Reshaping a nanobody against a bacterial carrier domain

The target was a carrier domain-containing protein from Eubacteriales, and the sequence used may be just one domain of it.

Target sequence: MEERVKEIIAEAFEELNAQMDADDQILFDEDLNLIGSKGILDSLSFVTLIAIIEDLISEHLDKSIIIVNDKAFSQDRSPFHSVSSLTHYITDLLMEEG

Starting nanobody: QVQLVETGGGLVQTGGSLRLSCKASGRTSSIFIMGWFRQAPGKERDFVAKIAVVFPGTTYADSVKGRFTISRDNASNMVYLLMNNLKPEDTAVYYCAAELDLNFGQTGEEYYDYWGQGTQVTVSS

Structure prediction before any mutation:
């Protein structure tokens, strides 16, 4: 499941990049910081990325999940700070959906 | 970076109302959460309320629920705190704060990246 989630996130970055100017392209990396003090995404780009990921999960895995939810908010540190933390968090959500 | 400026503080009688404003400027596009804290003399800085900027959601400290309302105007980068039915124990310096991450379930001051200089609110008996 985690490898499937990594592939979906990489595809979501390709879609996000298609909406961005050539000078604003994001090079996908598993260690990329997303939001927070070291994050590279502004708030609109983050919302867009999350929406794309949710759509791809519905398309490829036939599952409907909401990524920004109460489970994310109960953690000591936001799961959205990096590609790695986001991947792990989405994998956990999908395993719970069963 | 991000600059936060509070206005609207002052002296008010018990039972009165005030509206605080916070203007954010600079690199505001990375802000996910805006909040209000307060510090009474000799006390720790306490959480009052917060609002998510690009997602729905507000949270209030129990001591202010039903009396205080946080709101936002994203077009002007403003956050407001409407304080009704004020009590002497609401007397404090009120601080606006901004978070660049989405730790919405957390109310500790350590989660906030930027702070205003504060505005004094004094509620007389």
């Amino acid at each position: 499941m985690e490898e499937r989630v990594k592939e979906i996130i990489a595809e979501a970055f390709e879609e996000l990049n298609a909406q961005m100017d050539a000078d604003d392209q994001i090079l996908f990396d598993e260690d990329l910081n997303l939001i927070g003090s070291k994050g590279i995404l502004d708030s609109l780009s983050f919302v867009t990325l999350i929406a794309i990921i949710e759509d791809l999960i519905s398309e490829h895995l036939d599952k409907s999940i909401i990524i920004v939810n109460d489970k994310a908010f109960s953690q000591d540190r936001s799961p959205f700070h990096s590609v790695s933390s986001l991947t792990h968090y989405i994998t956990d959500l999908l395993m719970e959906e069963g | 970076q991000v600059q936060l400026v509070e206005t609207g503080g002052g002296l008010v009688q018990t039972g009165g109302s005030l509206r605080l404003s916070c203007k954010a400027s600079g690199r505001t596009s990375s802000i996910f959460i805006m909040g209000w804290f307060r510090q009474a003399p000799g006390k720790e800085r306490d959480f009052v309320a917060k609002i998510a900027v690009v997602f729905p959601g507000t949270t209030y400290a129990d001591s202010v629920k039903g009396r205080f309302t946080i709101s936002r105007d994203n077009a002007s980068n403003m956050v407001y705190l409407l304080m009704n039915n004020l009590k002497p124990e609401d007397t404090a310096v009120y601080y606006c704060a901004a978070e660049l991450d989405l730790n919405f379930g957390q109310t500790g001051e350590e989660y906030y990246d930027y702070w205003g200089q504060g505005t004094q609110v004094t509620v007389s008996s």

Residues are numbered sequentially along each chain, not by an antibody scheme. The target's site combined helical residues, including Ser43, Phe46, Val47 and Phe73, with loops that included Ile35 to Ser37, Ile40 to Asp42, Val68 and Gln75 to His81. Every structure and binding effect described here was computed, not measured. Each design made replacements in the nanobody and was compared with the baseline, the best sequence up to that point.

The first design changed serine 30 to tyrosine in CDR1, and predicted affinity rose. The serine had only grazed target Asp42, whereas the tyrosine packed against both Leu41 and Asp42. Its ring probably covered surface that the short side chain could not reach. This became the baseline.

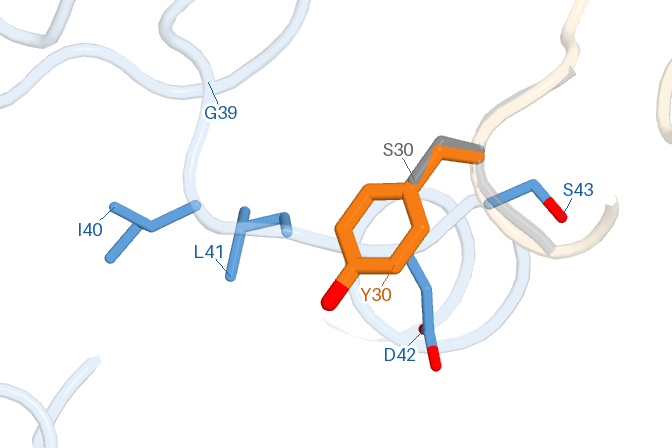
Serine 30 to tyrosine near target Leu41 and Asp42, with the old side chain gray, the new one orange and target residues blue. Dashes in these pictures mark polar contacts in a single prediction; the discussion ignores those that don't recur across predictions.

Changing glutamine 106 to alanine in CDR3 gave a predicted loss. The glutamine's hydrogen bond to the backbone of target Gln75 gave way to packing on Asp76. Binder Gly105 gained a backbone bond to Gln75, but binder Tyr111 lost its bond to the Asp76 backbone. The exchange apparently did not pay, and the baseline stayed.

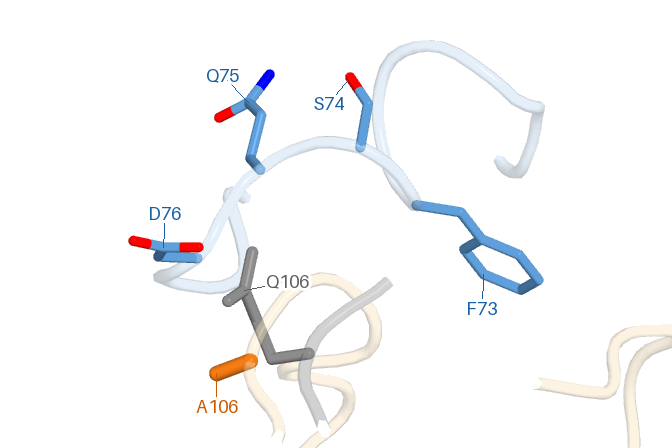
Glutamine 106 to alanine beside target Gln75 and Asp76.

When tyrosine 111 to glutamate was tried in CDR3, predicted affinity fell sharply. The tyrosine had hydrogen-bonded to the backbone of target Asp76, while the glutamate made no lasting contact. Placing a negative charge near an aspartate may have added to the cost, and the replacement was dropped.

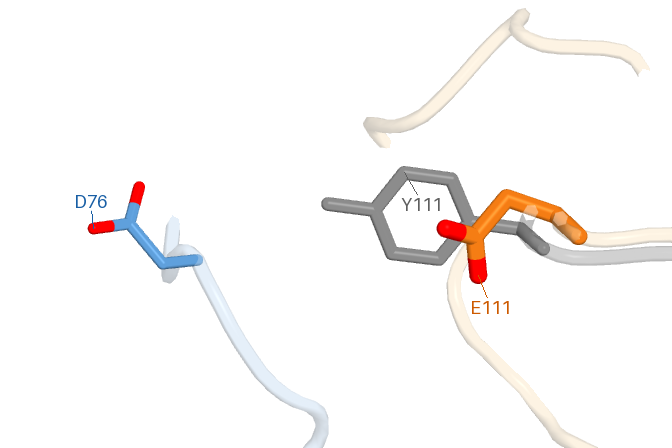
Tyrosine 111 to glutamate, shown with target Asp76.

The next design paired serine 29 to arginine in CDR1 with leucine 102 to asparagine in CDR3, for a large predicted loss. Ser29 had hydrogen-bonded with target Ser43, and Leu102 had packed against Phe73 and Phe80. The new complex could not be modelled with confidence. A bulky arginine might crowd the first spot and a polar amide might suit the aromatic patch poorly, but their effects could not be separated. Neither was kept.

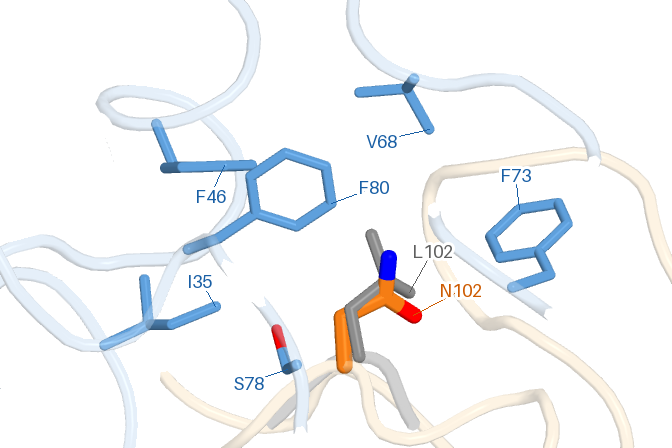
Leucine 102 to asparagine among target Phe46, Phe73 and Phe80.

With asparagine 103 to threonine in CDR3, predicted affinity fell steeply. The asparagine had packed on target Ser78 and hydrogen-bonded to its backbone, but the threonine hardly reached it. Binder Gln106 and Tyr111 also lost their bonds to the target backbone, with Gln106 resting on Asp76 instead. The asparagine therefore seemed to help align its neighbours, and it was retained.

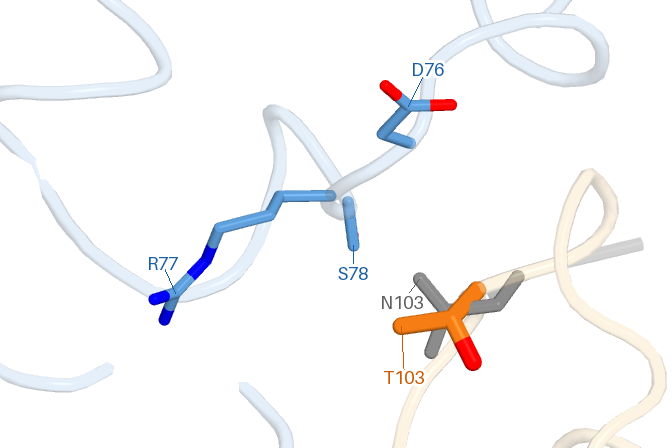
Asparagine 103 to threonine beside target Asp76, Arg77 and Ser78.

Leucine 100 to proline together with aspartate 101 to serine, both in CDR3, produced a large predicted loss. Proline preserved the packing and backbone bond with target Gly36. Serine, however, only brushed Ile35, Gly36 and Ser78, where the aspartate had packed on the first two and hydrogen-bonded to the third. Binder Gln106 also lost its bond to Gln75. The contacts pointed toward position 101, though proline could have strained the loop. Both were discarded.

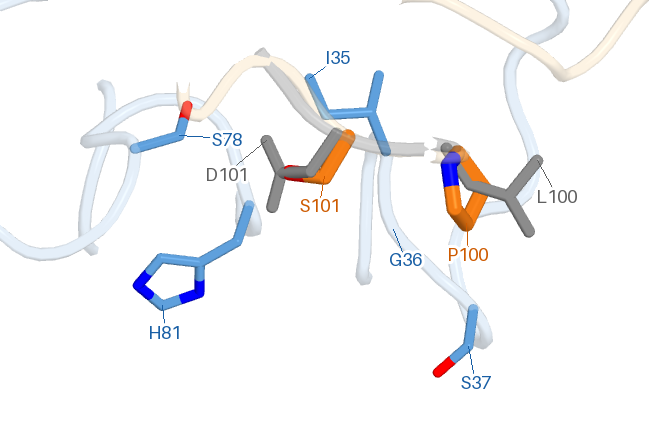
Leucine 100 to proline and aspartate 101 to serine near target Ile35, Gly36 and Ser78.

Predicted affinity fell heavily when tyrosine 30 to serine was combined with glutamine 106 to leucine. The packing on target Leu41 and Asp42 disappeared, and Leu106 lay against Asp76 without the glutamine's bond to Gln75. Undoing the earlier gain presumably contributed, so the leucine's own effect was unclear. The baseline stood.

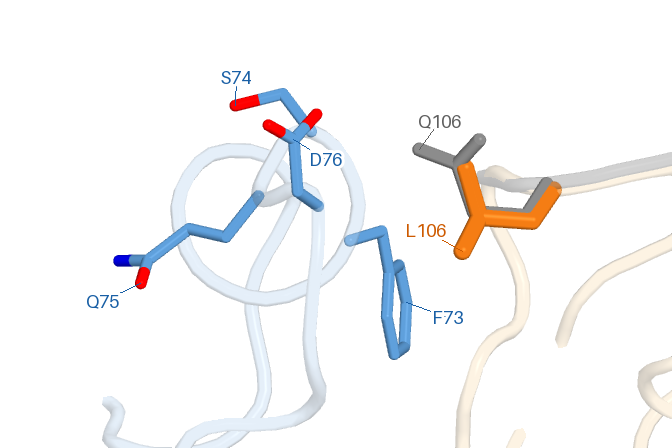
Glutamine 106 to leucine beside target Gln75 and Asp76.

Another design joined tyrosine 30 to phenylalanine with asparagine 103 to glycine, and the predicted loss was large. Phenylalanine still packed on target Leu41 and Asp42, but glycine gave up the bond to Ser78. Binder Tyr111 lost its bond to Asp76, and Gln106 shifted its bond from Gln75 to Asp76. The resemblance to the threonine design made position 103 the likelier cause, although the missing tyrosine hydroxyl was not tested alone. Neither replacement was adopted.

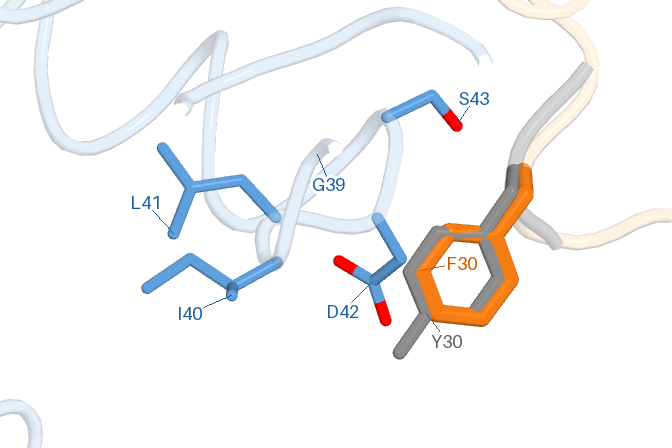
Tyrosine 30 to phenylalanine near target Leu41 and Asp42.

Combining leucine 102 to phenylalanine with glutamine 106 to alanine raised predicted affinity. Phe102 kept the packing on target Phe73 and Phe80 and added a hydrogen bond from its backbone to Ser78, while binder Asp101 gained a bond to His81. Ala106 behaved as before: it packed on Asp76, Gly105 bonded to Gln75, and Tyr111 lost its bond. Because the alanine alone had given a predicted loss, the gain pointed to the phenylalanine, whose larger ring plausibly fitted the aromatic patch better. Both entered the baseline.

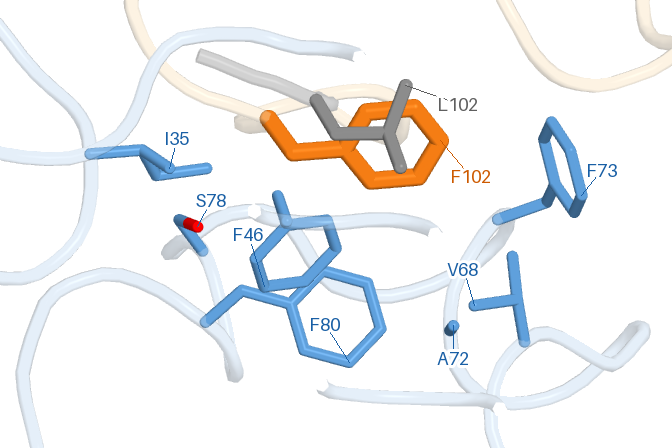
Leucine 102 to phenylalanine among target Phe73, Ser78 and Phe80.

A large predicted loss followed glycine 105 to glutamate in CDR3. The glycine had made backbone bonds with target Phe73 and Gln75, and the glutamate instead packed on Ser74 and Asp76. Binder Asp101 lost its bond to Ser78, and Ala106 its packing on Asp76. This close backbone pairing probably left little room for a side chain, especially an acidic one near Asp76. The glycine stayed.

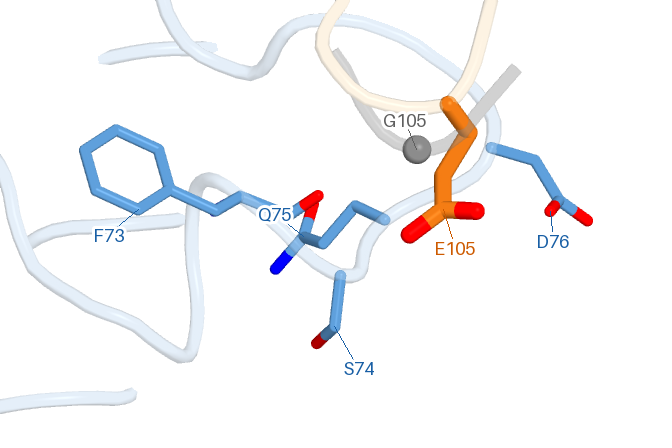
Glycine 105 to glutamate beside target Phe73 to Asp76.

Leucine 100 to serine with aspartate 101 to valine sent predicted affinity sharply down. No reliable binding arrangement emerged, so new contacts could not be read. Serine offered less surface than leucine for packing on target Gly36, and valine could not reproduce the aspartate's side-chain bonds to Ser78 and His81. Either might have mattered, and both were dropped.

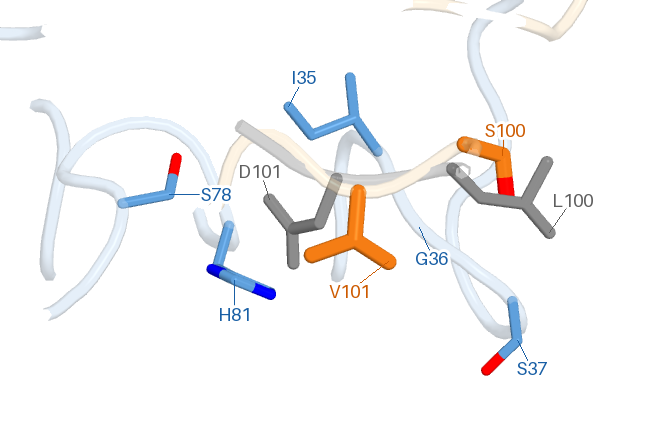
Leucine 100 to serine and aspartate 101 to valine near target Gly36, Ser78 and His81.

Phenylalanine 55 to tyrosine in CDR2, made alongside aspartate 113 to tyrosine in CDR3, brought a large predicted loss. Tyr55 kept the packing on target Phe46, Val47 and Val68, and Tyr113 packed on Ser37, which the aspartate had only skimmed. Binder Phe102 gained contact with Val68, while Asp101 lost its bond to His81. These shifts hardly explained so large a fall, though a hydroxyl pressed into a hydrophobic patch was one possible cost. The baseline was unchanged.

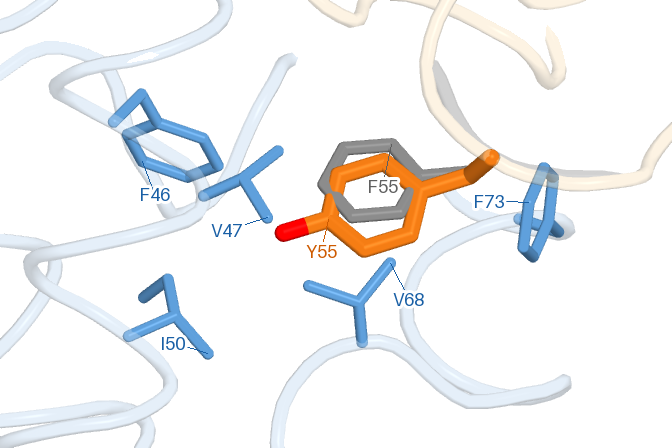
Phenylalanine 55 to tyrosine near target Phe46, Val47 and Val68.

Alanine 52 to serine and proline 56 to glycine, both in CDR2, together gave a predicted gain. Ser52 only grazed target Phe73, on which the alanine had packed, and Gly56 lost the proline's faint contact with it. Binder Val54 stopped packing on Val47, while Asp101 began packing on His81. The contacts did not account for the gain, though a more flexible CDR2 may have let the other loops settle. The pair became part of the baseline, with neither credited alone.

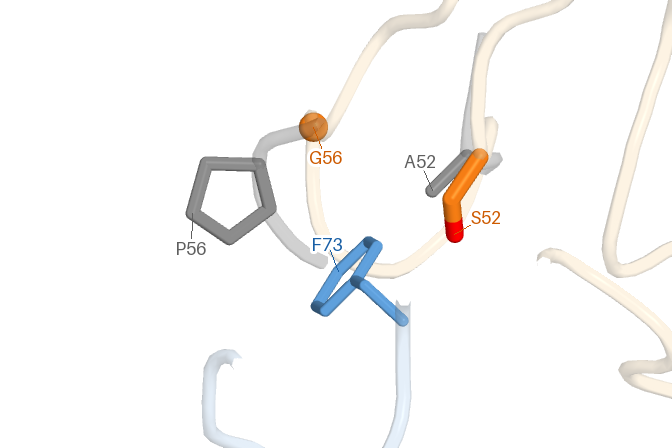
Alanine 52 to serine and proline 56 to glycine, shown with target Phe73.

For leucine 100 to glycine plus phenylalanine 104 to alanine in CDR3, predicted affinity fell a long way. The original residues had packed on target Gly36 and Phe73 respectively, and without them the modelled complex was too uncertain to interpret. Removing both hydrophobic side chains may have cost packing and loop support at once. Neither replacement was kept.

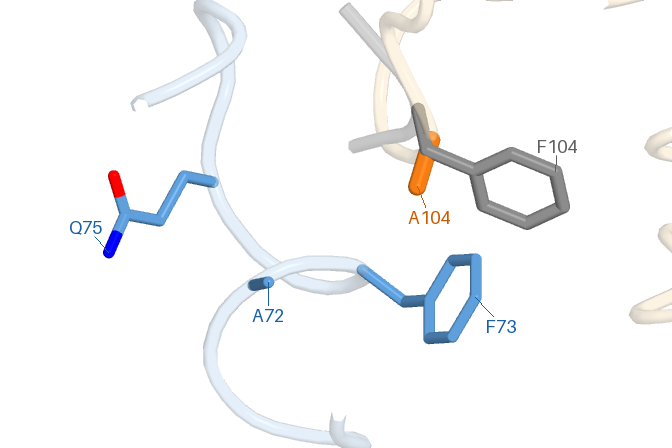
Phenylalanine 104 to alanine near target Ala72, Phe73 and Gln75.

Aspartate 101 to proline with asparagine 103 to tryptophan led to a large predicted loss. Again there was no trustworthy model of the complex. Both original residues had hydrogen-bonded to target Ser78, and Asp101 also to His81. A rigid proline and a bulky tryptophan were probably poor substitutes in this compact polar network, and the baseline stayed.

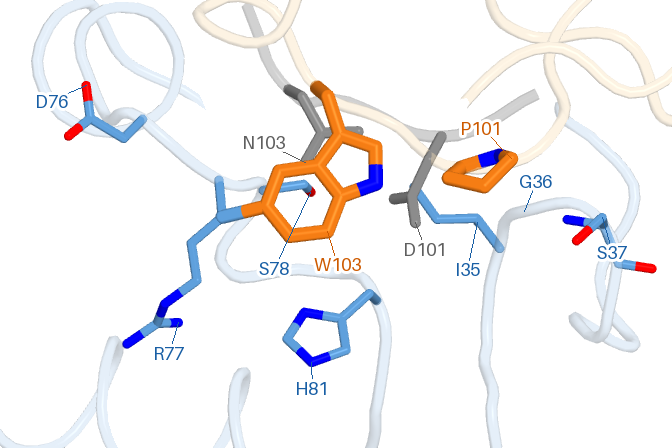
Aspartate 101 to proline and asparagine 103 to tryptophan near target Ser78 and His81.

Changing phenylalanine 102 to leucine on its own lowered predicted affinity greatly. Leucine still packed on target Phe73 and Phe80 but lacked the contact with Ala72 and the backbone bond to Ser78 that the phenylalanine made in this baseline. Binder Asp101 also lost its packing and bond with His81. This supported the inference that the ring both filled the patch and positioned the loop, and Phe102 was retained.

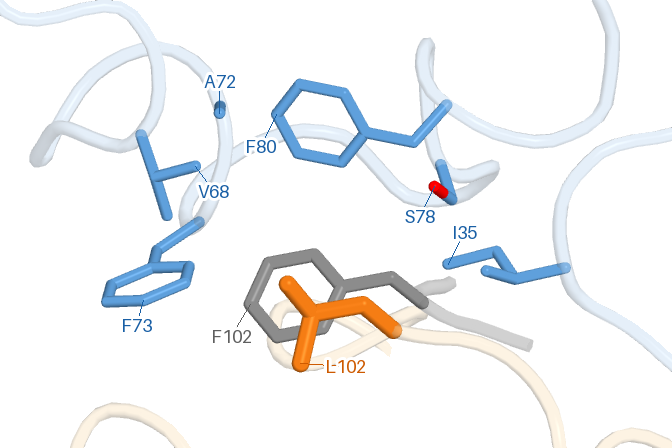
Phenylalanine 102 to leucine among target Ala72, Phe73 and Phe80.

The best design overall carried Tyr30, Ser52, Gly56, Phe102 and Ala106. Its predicted affinity was far above that of the starting nanobody, and its interface was modelled with confidence.

Final sequence: QVQLVETGGGLVQTGGSLRLSCKASGRTSYIFIMGWFRQAPGKERDFVAKISVVFGGTTYADSVKGRFTISRDNASNMVYLLMNNLKPEDTAVYYCAAELDFNFGATGEEYYDYWGQGTQVTVSS

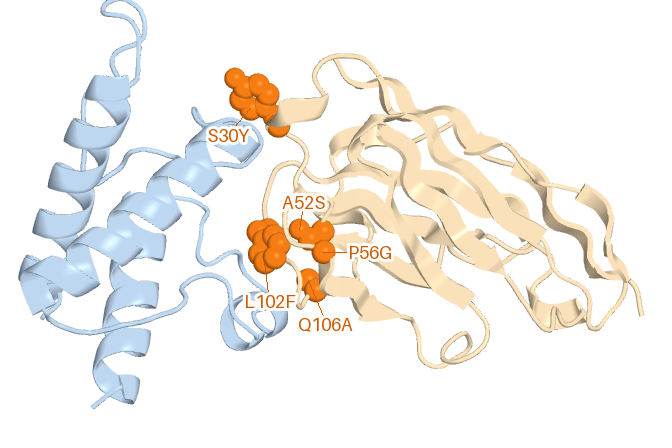
The whole final complex, with the target pale blue, the binder pale orange and side chains that differ from the start as orange spheres.

Against this target, the predictions favored aromatic packing around a closely fitted CDR3. They favored phenylalanine at binder position 102 against target Ala72, Phe73 and Phe80, and tyrosine at 30 over Leu41 and Asp42. Binder Phe32 and Phe55 covered the hydrophobic surface around Phe46, Leu100 and Phe104 packed on Gly36 and Phe73, and Ser29 bonded to Ser43, although none of these was tested alone. The polar part of the site favored Asp101 facing Ser78 and His81, Asn103 bonding to the Ser78 backbone, and glycine at 105 pairing with the backbone of Phe73 and Gln75. Serine 52 and glycine 56 were favored as a pair, and alanine 106 appeared in a gain only alongside Phe102. The predictions argued against glutamate near target Asp76, smaller or polar side chains at 102, and disturbing the short polar side chains at 101 and 103.